Q: An exposed tyrosine sits on a helix of this target, with arginines close by. The target is an OmpR/PhoB-type domain-containing protein from Alphaproteobacteria: MLFYYSGTMLDGIKIFSSDSVWRQILSDFGATVPDSPDGADVNFDLLNIHLPASALDIKTAIQDVLDGDRLIIRNIFGHDIHLPAIQARIVIMLYKSGGMSGNDLRVALGYAPDATTHVVDTAIYQLRRTFGREFIQNNGGIYKIGKL

The starting design is a 93-residue minibinder: MSDFYENMSEEELIEKLAEILKRENPDKDEAYKIVKALYDILKKKLIAQGMDEDEVVDEIFGYLYYQLKEYIDEDKAFDILEELADKVVDADQ

Predicted structure:
């Protein structure tokens, strides 16, 4: 079973893992494995997959994440749309949570709690520039999805 | 006042911009001059650090948005930066 799915199973997917063994396995299956979760399509650390695991189980879990994110994007925008990775992750997180602070978003994106970064602020600015100011509302420091 | 902005530091320019934007009726021509000075400083810094010229505009205005939120309402910061970004980018062309 495993050798049947090896080589190209994860081609075109950016998958972050903090575990060196998983990083090698995911790379062996064709994934791009960045050094940080920033810009990744999937954060593998969040899937709670443990060895022994079949190639099919790995592929299925990753694909379920990707399909779920795609459905959420379609529910928000009324159609499939491509967004830059950080913007997509923020939109999905705000949709699922019903609202998050900027600090909550930074932590959820995988930044250390004491890291100084404006990545969230830049993404919020660009989402508002693309879809209008009211697409992302800020009420008392809590961002949420508003109206298109 | 406009000529002074080329000699001010990034931090001084951000504080001056925030001061102007806090007013009930901000002078948008003065705000433009300050944002243009900030843009020129920040573009030079980011290119020197190896950033692609394609990415510089988004990074600069995201950063200014991040900074201005410390001083003024975030929605106001967005509205003003959106308007000024088009003018600043057009002038750089």
């Amino acid at each position: 079973m495993l050798f049947y799915y090896s080589g190209t199973m994860l081609d075109g997917i950016k998958i972050f893992s903090s575990d060196s063994v998983w990083r090698q396995i995911l790379s062996d299956f064709g994934a791009t494995v960045p050094d940080s979760p920033d810009g990744a399509d999937v954060n593998f650390d969040l899937l709670n997959i443990h060895l022994p695991a079949s190639a099919l189980d790995i592929k299925t879990a990753i694909q379920d994440v990707l399909d779920g994110d795609r459905l959420i994007i379609r529910n928000i925008f009324g159609h499939d749309i491509h967004l830059p990775a950080i913007q997509a992750r923020i939109v999905i997180m705000l949709y699922k949570s019903g609202g998050m602070s900027g600090n909550d978003l930074r932590v959820a994106l995988g930044y250390a709690p004491d890291a100084t970064t404006h990545v969230v602020d830049t993404a919020i600015y660009q989402l508002r520039r693309t879809f209008g100011r009211e697409f992302i509302q800020n009420n008392g420091g809590i961002y949420k999805i508003g109206k298109l | 006042m406009s000529d002074f902005y080329e000699n001010m530091s990034e931090e001084e320019l951000i504080e001056k911009l925030a001061e102007i934007l806090k007013r009930e009726n901000p002078d948008k021509d003065e705000a433009y001059k300050i944002v243009k000075a900030l843009y020129d400083i920040l573009k030079k810094k980011l290119i020197a650090q190896g950033m692609d010229e394609d990415e510089v505009v988004d990074e600069i205005f995201g950063y200014l948005y991040y900074q201005l939120k410390e001083y003024i309402d975030e929605d106001k910061a967005f509205d003003i930066l959106e308007e000024l970004a088009d003018k600043v980018v057009d002038a750089d062309q």

How do they meet?

A: Every structure and binding effect here is computed rather than measured. Binder helices 4 and 5 surround that tyrosine, target Tyr125, with Phe61, Tyr65 and Phe78. Binder Lys69 pairs with target Asp121, while the binder's aspartates face target Arg128, Arg129 and Arg133.

Q: Is the combination I14V, G62D and K69A affinity-enhancing, affinity-reducing or affinity-neutral?

A: Strongly affinity-reducing, by prediction. Binder Ile14 has no stable target contact, Gly62 lies close to the target helix, and alanine cannot reproduce Lys69's bonds to target Asp121 and Tyr143. The mutant cannot be placed reliably, and no single mutation can be blamed.

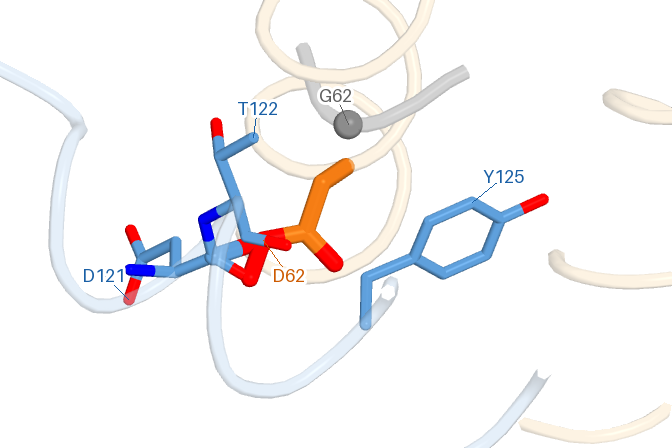
G62D beside target Asp121, Thr122 and Tyr125, with the old side chain gray, the new orange and target residues blue. Only one of the repeated predictions is pictured each time, with dashes for its possible hydrogen bonds; the discussion ignores those that don't recur across predictions.

Q: How does K69R affect the bound state?

A: The modelled bound state is greatly destabilised. Binder Lys69 forms a salt bridge with target Asp121 and a hydrogen bond to Tyr143, whereas arginine yields no dependable complex. The charge is conserved, so size or shape probably matters.

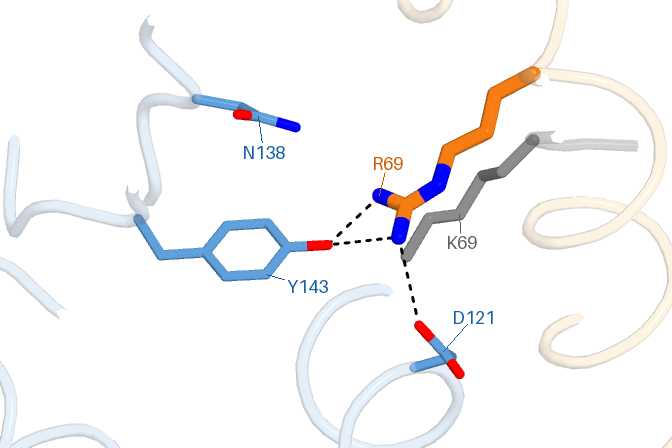
K69R with target Asp121, Asn138 and Tyr143.

Q: Should F61Y, Y63E and D75E go into affinity maturation?

A: No; together they are predicted to undermine binding severely. In the parent sequence, Phe61 meets target Tyr125, Tyr63 meets target His118, and Asp75 pairs with target Arg128. The mutant's placement is too uncertain to show which loss matters.

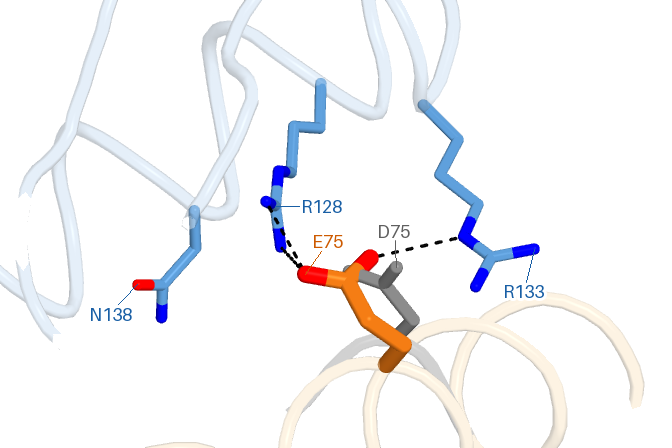
D75E with target Arg128, Arg133 and Asn138.

Q: Should the D86S mutant bind worse than the parent sequence?

A: No, predicted binding is about the same. The salt bridge to target Arg129 goes, but binder Asp58 and Glu82 engage that arginine instead, which may compensate. The parent sequence keeps Asp86.

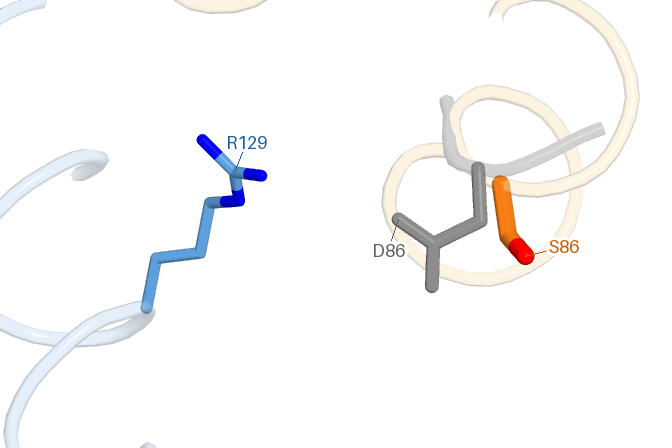
D86S with target Arg129.

Q: Imagine a binder differing only by E74P. How does its affinity compare?

A: Its computed affinity is far lower. Binder Glu74, on helix 5, hydrogen-bonds to target Asn138 and Tyr143; proline only grazes target Arg128 and Asn138. Binder Tyr65 and Lys69 also lose hydrogen bonds, suggesting an interdependent polar network.

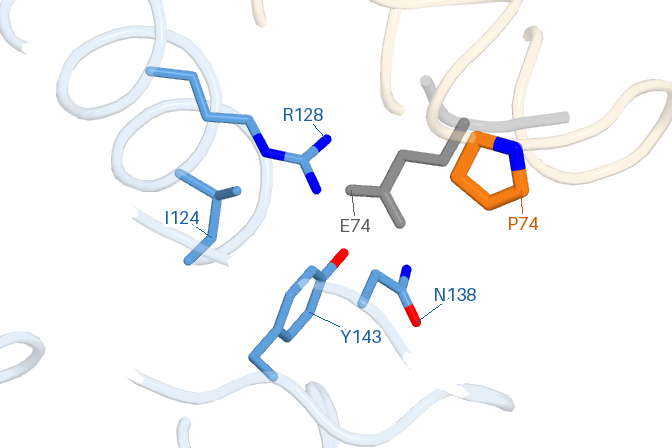
E74P with target Arg128, Asn138 and Tyr143.

Q: True or false: E59T, F61M and D79Q together strengthen binding.

A: False; predicted binding gets much weaker. They replace the binder's partners for target His118, Tyr125 and Arg133, respectively, and no trustworthy complex emerges. Losing an aromatic ring or the negative charges could each contribute.

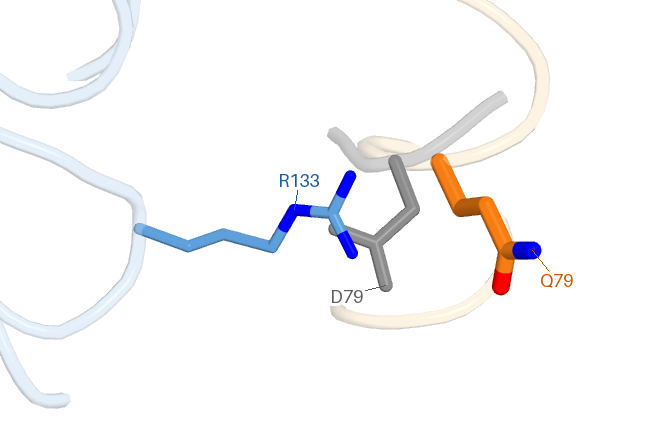
D79Q with target Arg133.

Q: How would you categorise D75A?

A: As sharply affinity-reducing in the prediction. Alanine cannot form binder Asp75's salt bridge with target Arg128 and only brushes Arg133. The neighbouring hydrogen bonds from binder Lys69 and Glu74 also disappear, so this aspartate seems to anchor the region.

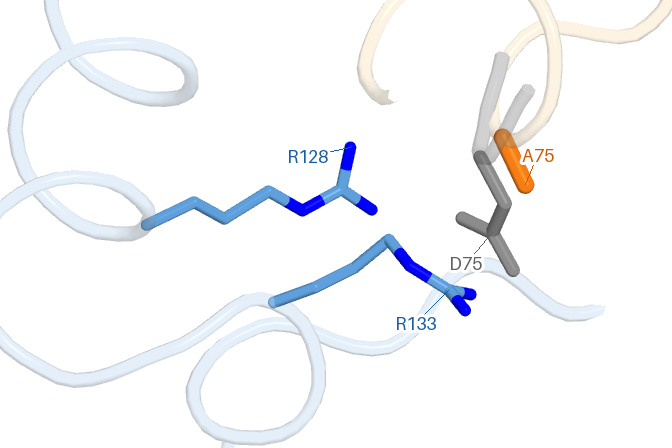
D75A with target Arg128 and Arg133.

Q: What does E74W do to the bound state?

A: It is predicted to destabilise it greatly. Tryptophan spreads across target Ile124, Arg128, Ile136, Gln137, Asn138 and Tyr143, but the glutamate's hydrogen bonds vanish, as does binder Lys69's bond to Tyr143. Broader contact apparently cannot replace polar pairing here.

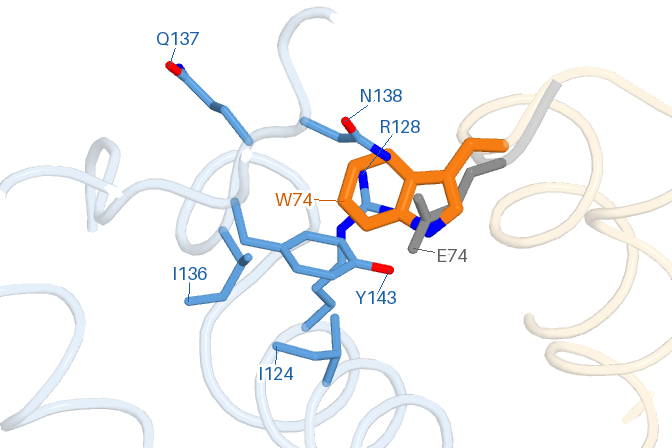
E74W with target Ile124, Arg128, Ile136, Gln137, Asn138 and Tyr143.

Q: Does G62S belong in the maturation round?

A: No; it is expected to weaken binding. Serine rests against target Thr122 and Tyr125, which glycine only skims, but binder Tyr63 loses target His118 and binder Asp86 loses target Arg129. Even a small side chain here may shift how the binder sits.

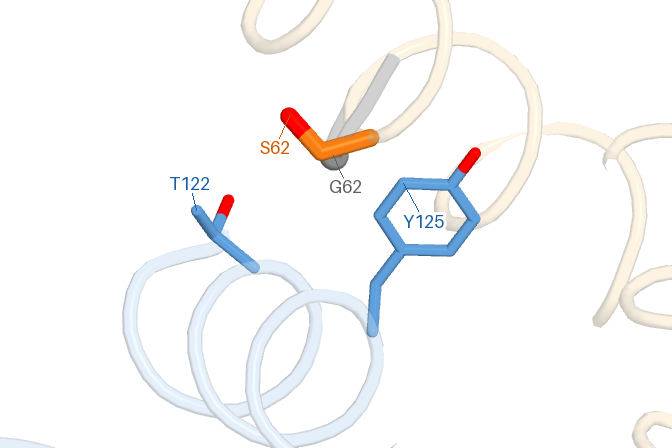
G62S with target Thr122 and Tyr125.

Q: Would a mutant with F61L, Y65F and E82P bind worse than the parent sequence?

A: Yes, far worse by prediction, with no reliable bound arrangement. Leucine removes a ring beside target Tyr125, and phenylalanine lacks the hydroxyl of binder Tyr65, which hydrogen-bonds to target Arg128. Binder Glu82 makes little contact, but proline may distort helix 5. These effects cannot be separated.

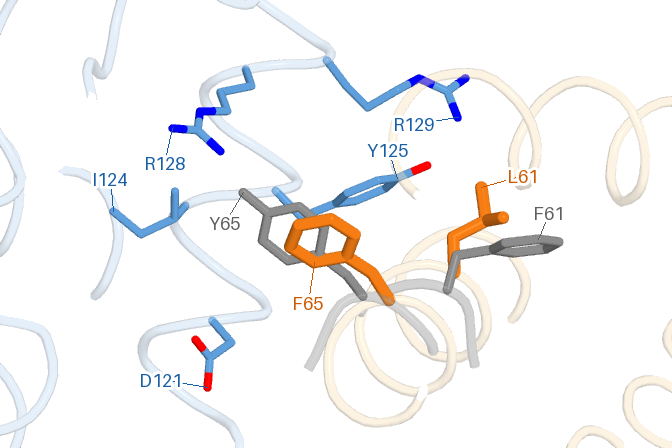
Y65F and F61L with target Asp121, Ile124, Tyr125 and Arg128.

Q: Suppose the binder carries M1S, D58G and E74D. How does its affinity compare?

A: Its predicted affinity is higher, and this mutant becomes the parent sequence. The shorter Asp74 keeps the hydrogen bonds to target Asn138 and Tyr143 and adds a salt bridge with Arg128, while binder Asp75 gains one with target Arg133. Binder position 1 stays off the interface, and position 58 still only skims target Thr122 and Gln126. E74D is a plausible contributor, though it is not tested alone.

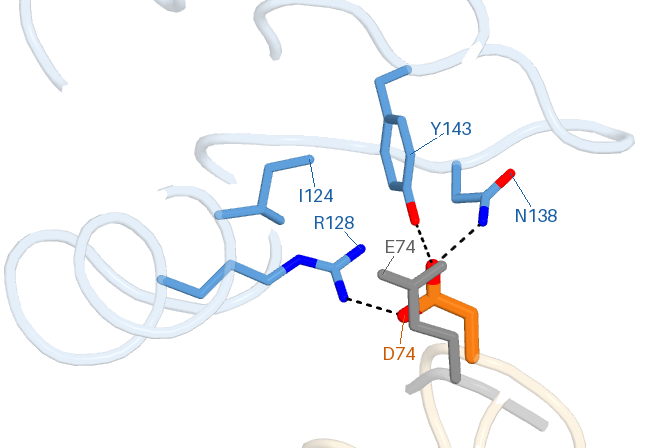
E74D with target Arg128, Asn138 and Tyr143.

Q: True or false: E59D strengthens binding.

A: True, modelled binding improves, and the mutation joins the parent sequence. Asp59, on binder helix 4, keeps the hydrogen bond to target His118 and now also nestles against it. The shorter side chain probably allows a snugger fit.

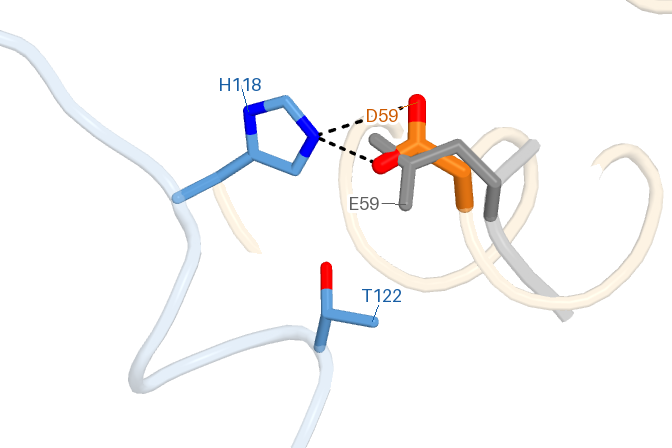
E59D with target His118 and Thr122.

Q: Which category fits N7G?

A: Affinity-neutral, as computed. This position on binder helix 1 makes no lasting target contact with either residue, and the mutation is not carried forward.

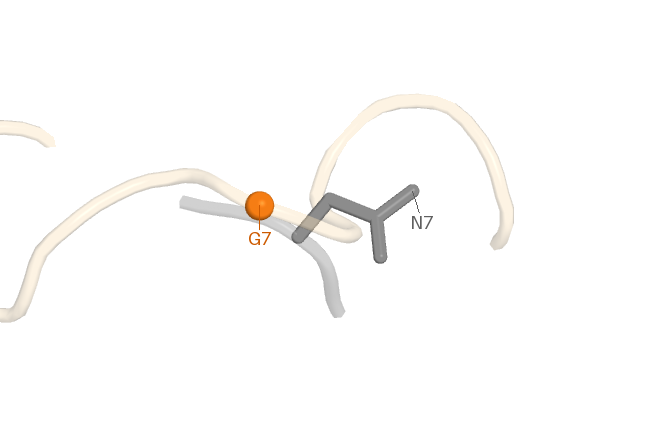
N7G, with no target residue near enough to draw.

Q: How would you characterise the bound state with Y65W, K69E and L81F?

A: Heavily destabilised in the prediction, with no credible placement. Glutamate puts a negative charge where binder Lys69 pairs with target Asp121, inviting repulsion. The bulkier residues at binder positions 65 and 81 might also crowd target Tyr125.

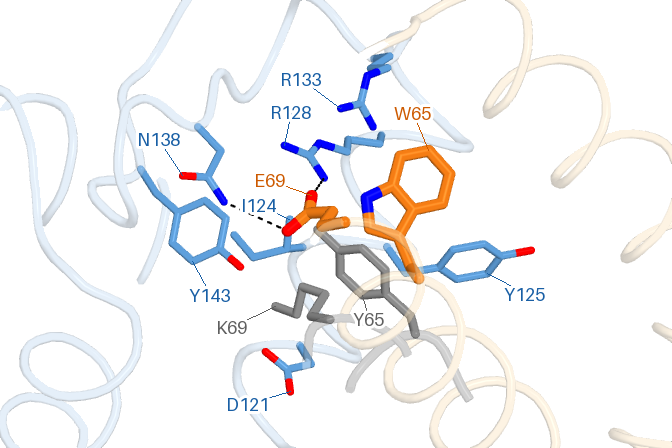
Y65W and K69E with target Asp121, Tyr125, Arg128 and Tyr143.

Q: Should Y63A go into maturation?

A: It is optional; predicted binding seems unaffected. Alanine still contacts target His118, so the ring appears dispensable, although binder Lys69 loses some packing against target Asp121. The parent sequence keeps Tyr63.

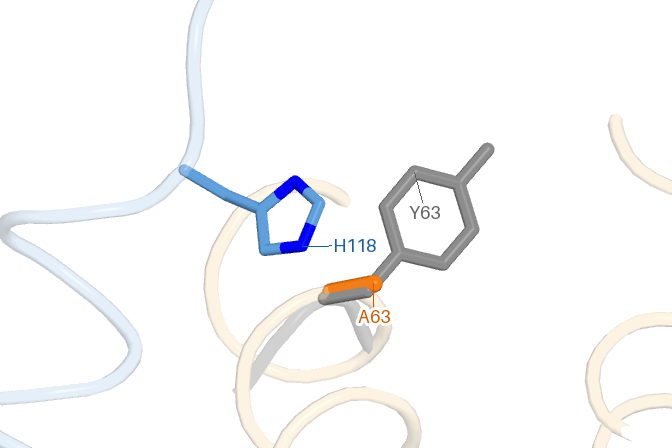
Y63A with target His118.

Q: Should G58W, L81W and A85I make binding worse than in the parent sequence?

A: Yes, it is expected to be much worse. Binder Gly58 lightly touches target Thr122 and Gln126, as binder Leu81 and Ala85 do target Tyr125. The larger residues may not fit, but without a convincing complex the contacts cannot settle that.

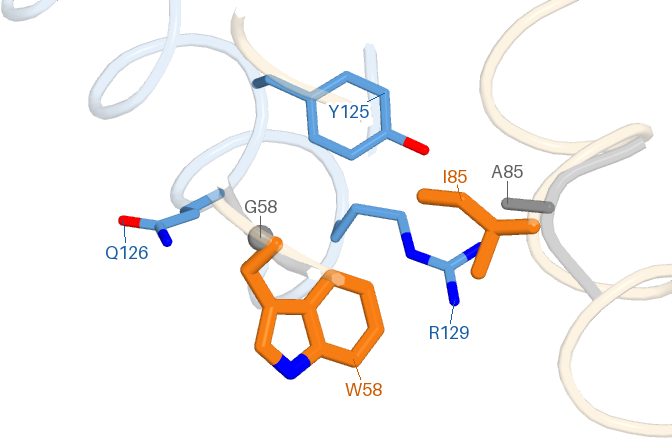
G58W and A85I laid onto the parent sequence's pose, with target Tyr125, Gln126 and Arg129.

Q: Which design comes out best overall?

A: The one carrying M1S, D58G, E59D and E74D, with a confidently modelled interface and better predicted binding than the start: SSDFYENMSEEELIEKLAEILKRENPDKDEAYKIVKALYDILKKKLIAQGMDEDEVVGDIFGYLYYQLKEYIDDDKAFDILEELADKVVDADQ

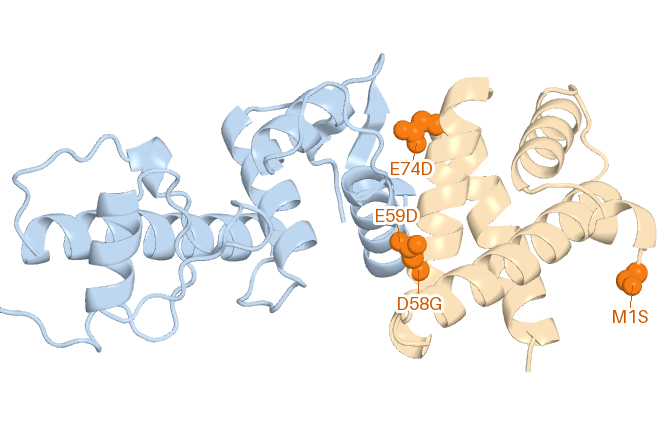
The whole final complex, with the target pale blue, the binder pale orange and side chains that differ from the start as orange spheres.

Q: What does this target want from a binder?

A: The predictions favor an aromatic centre bordered by closely fitted charges. Binder Phe61, Tyr65 and Phe78 surround target Tyr125, though none is tested alone. Binder position 69 favors lysine, even over arginine, against target Asp121 and Tyr143. Binder Asp74 and Asp75 supply short acidic side chains for target Arg128, with Asp74 also bonding to target Asn138 and Tyr143, and Asp75 joining binder Asp79 at target Arg133. At binder position 59, aspartate suits target His118 better than glutamate, and position 62 does best as glycine.

Binder positions 7, 63 and 86 tolerate the smaller residues tried. The predictions disfavor removing the acid at 74 or 75, replacing Lys69 and adding a side chain at 62. On the less certain evidence of combined mutations, they also disfavor extra bulk around target Tyr125.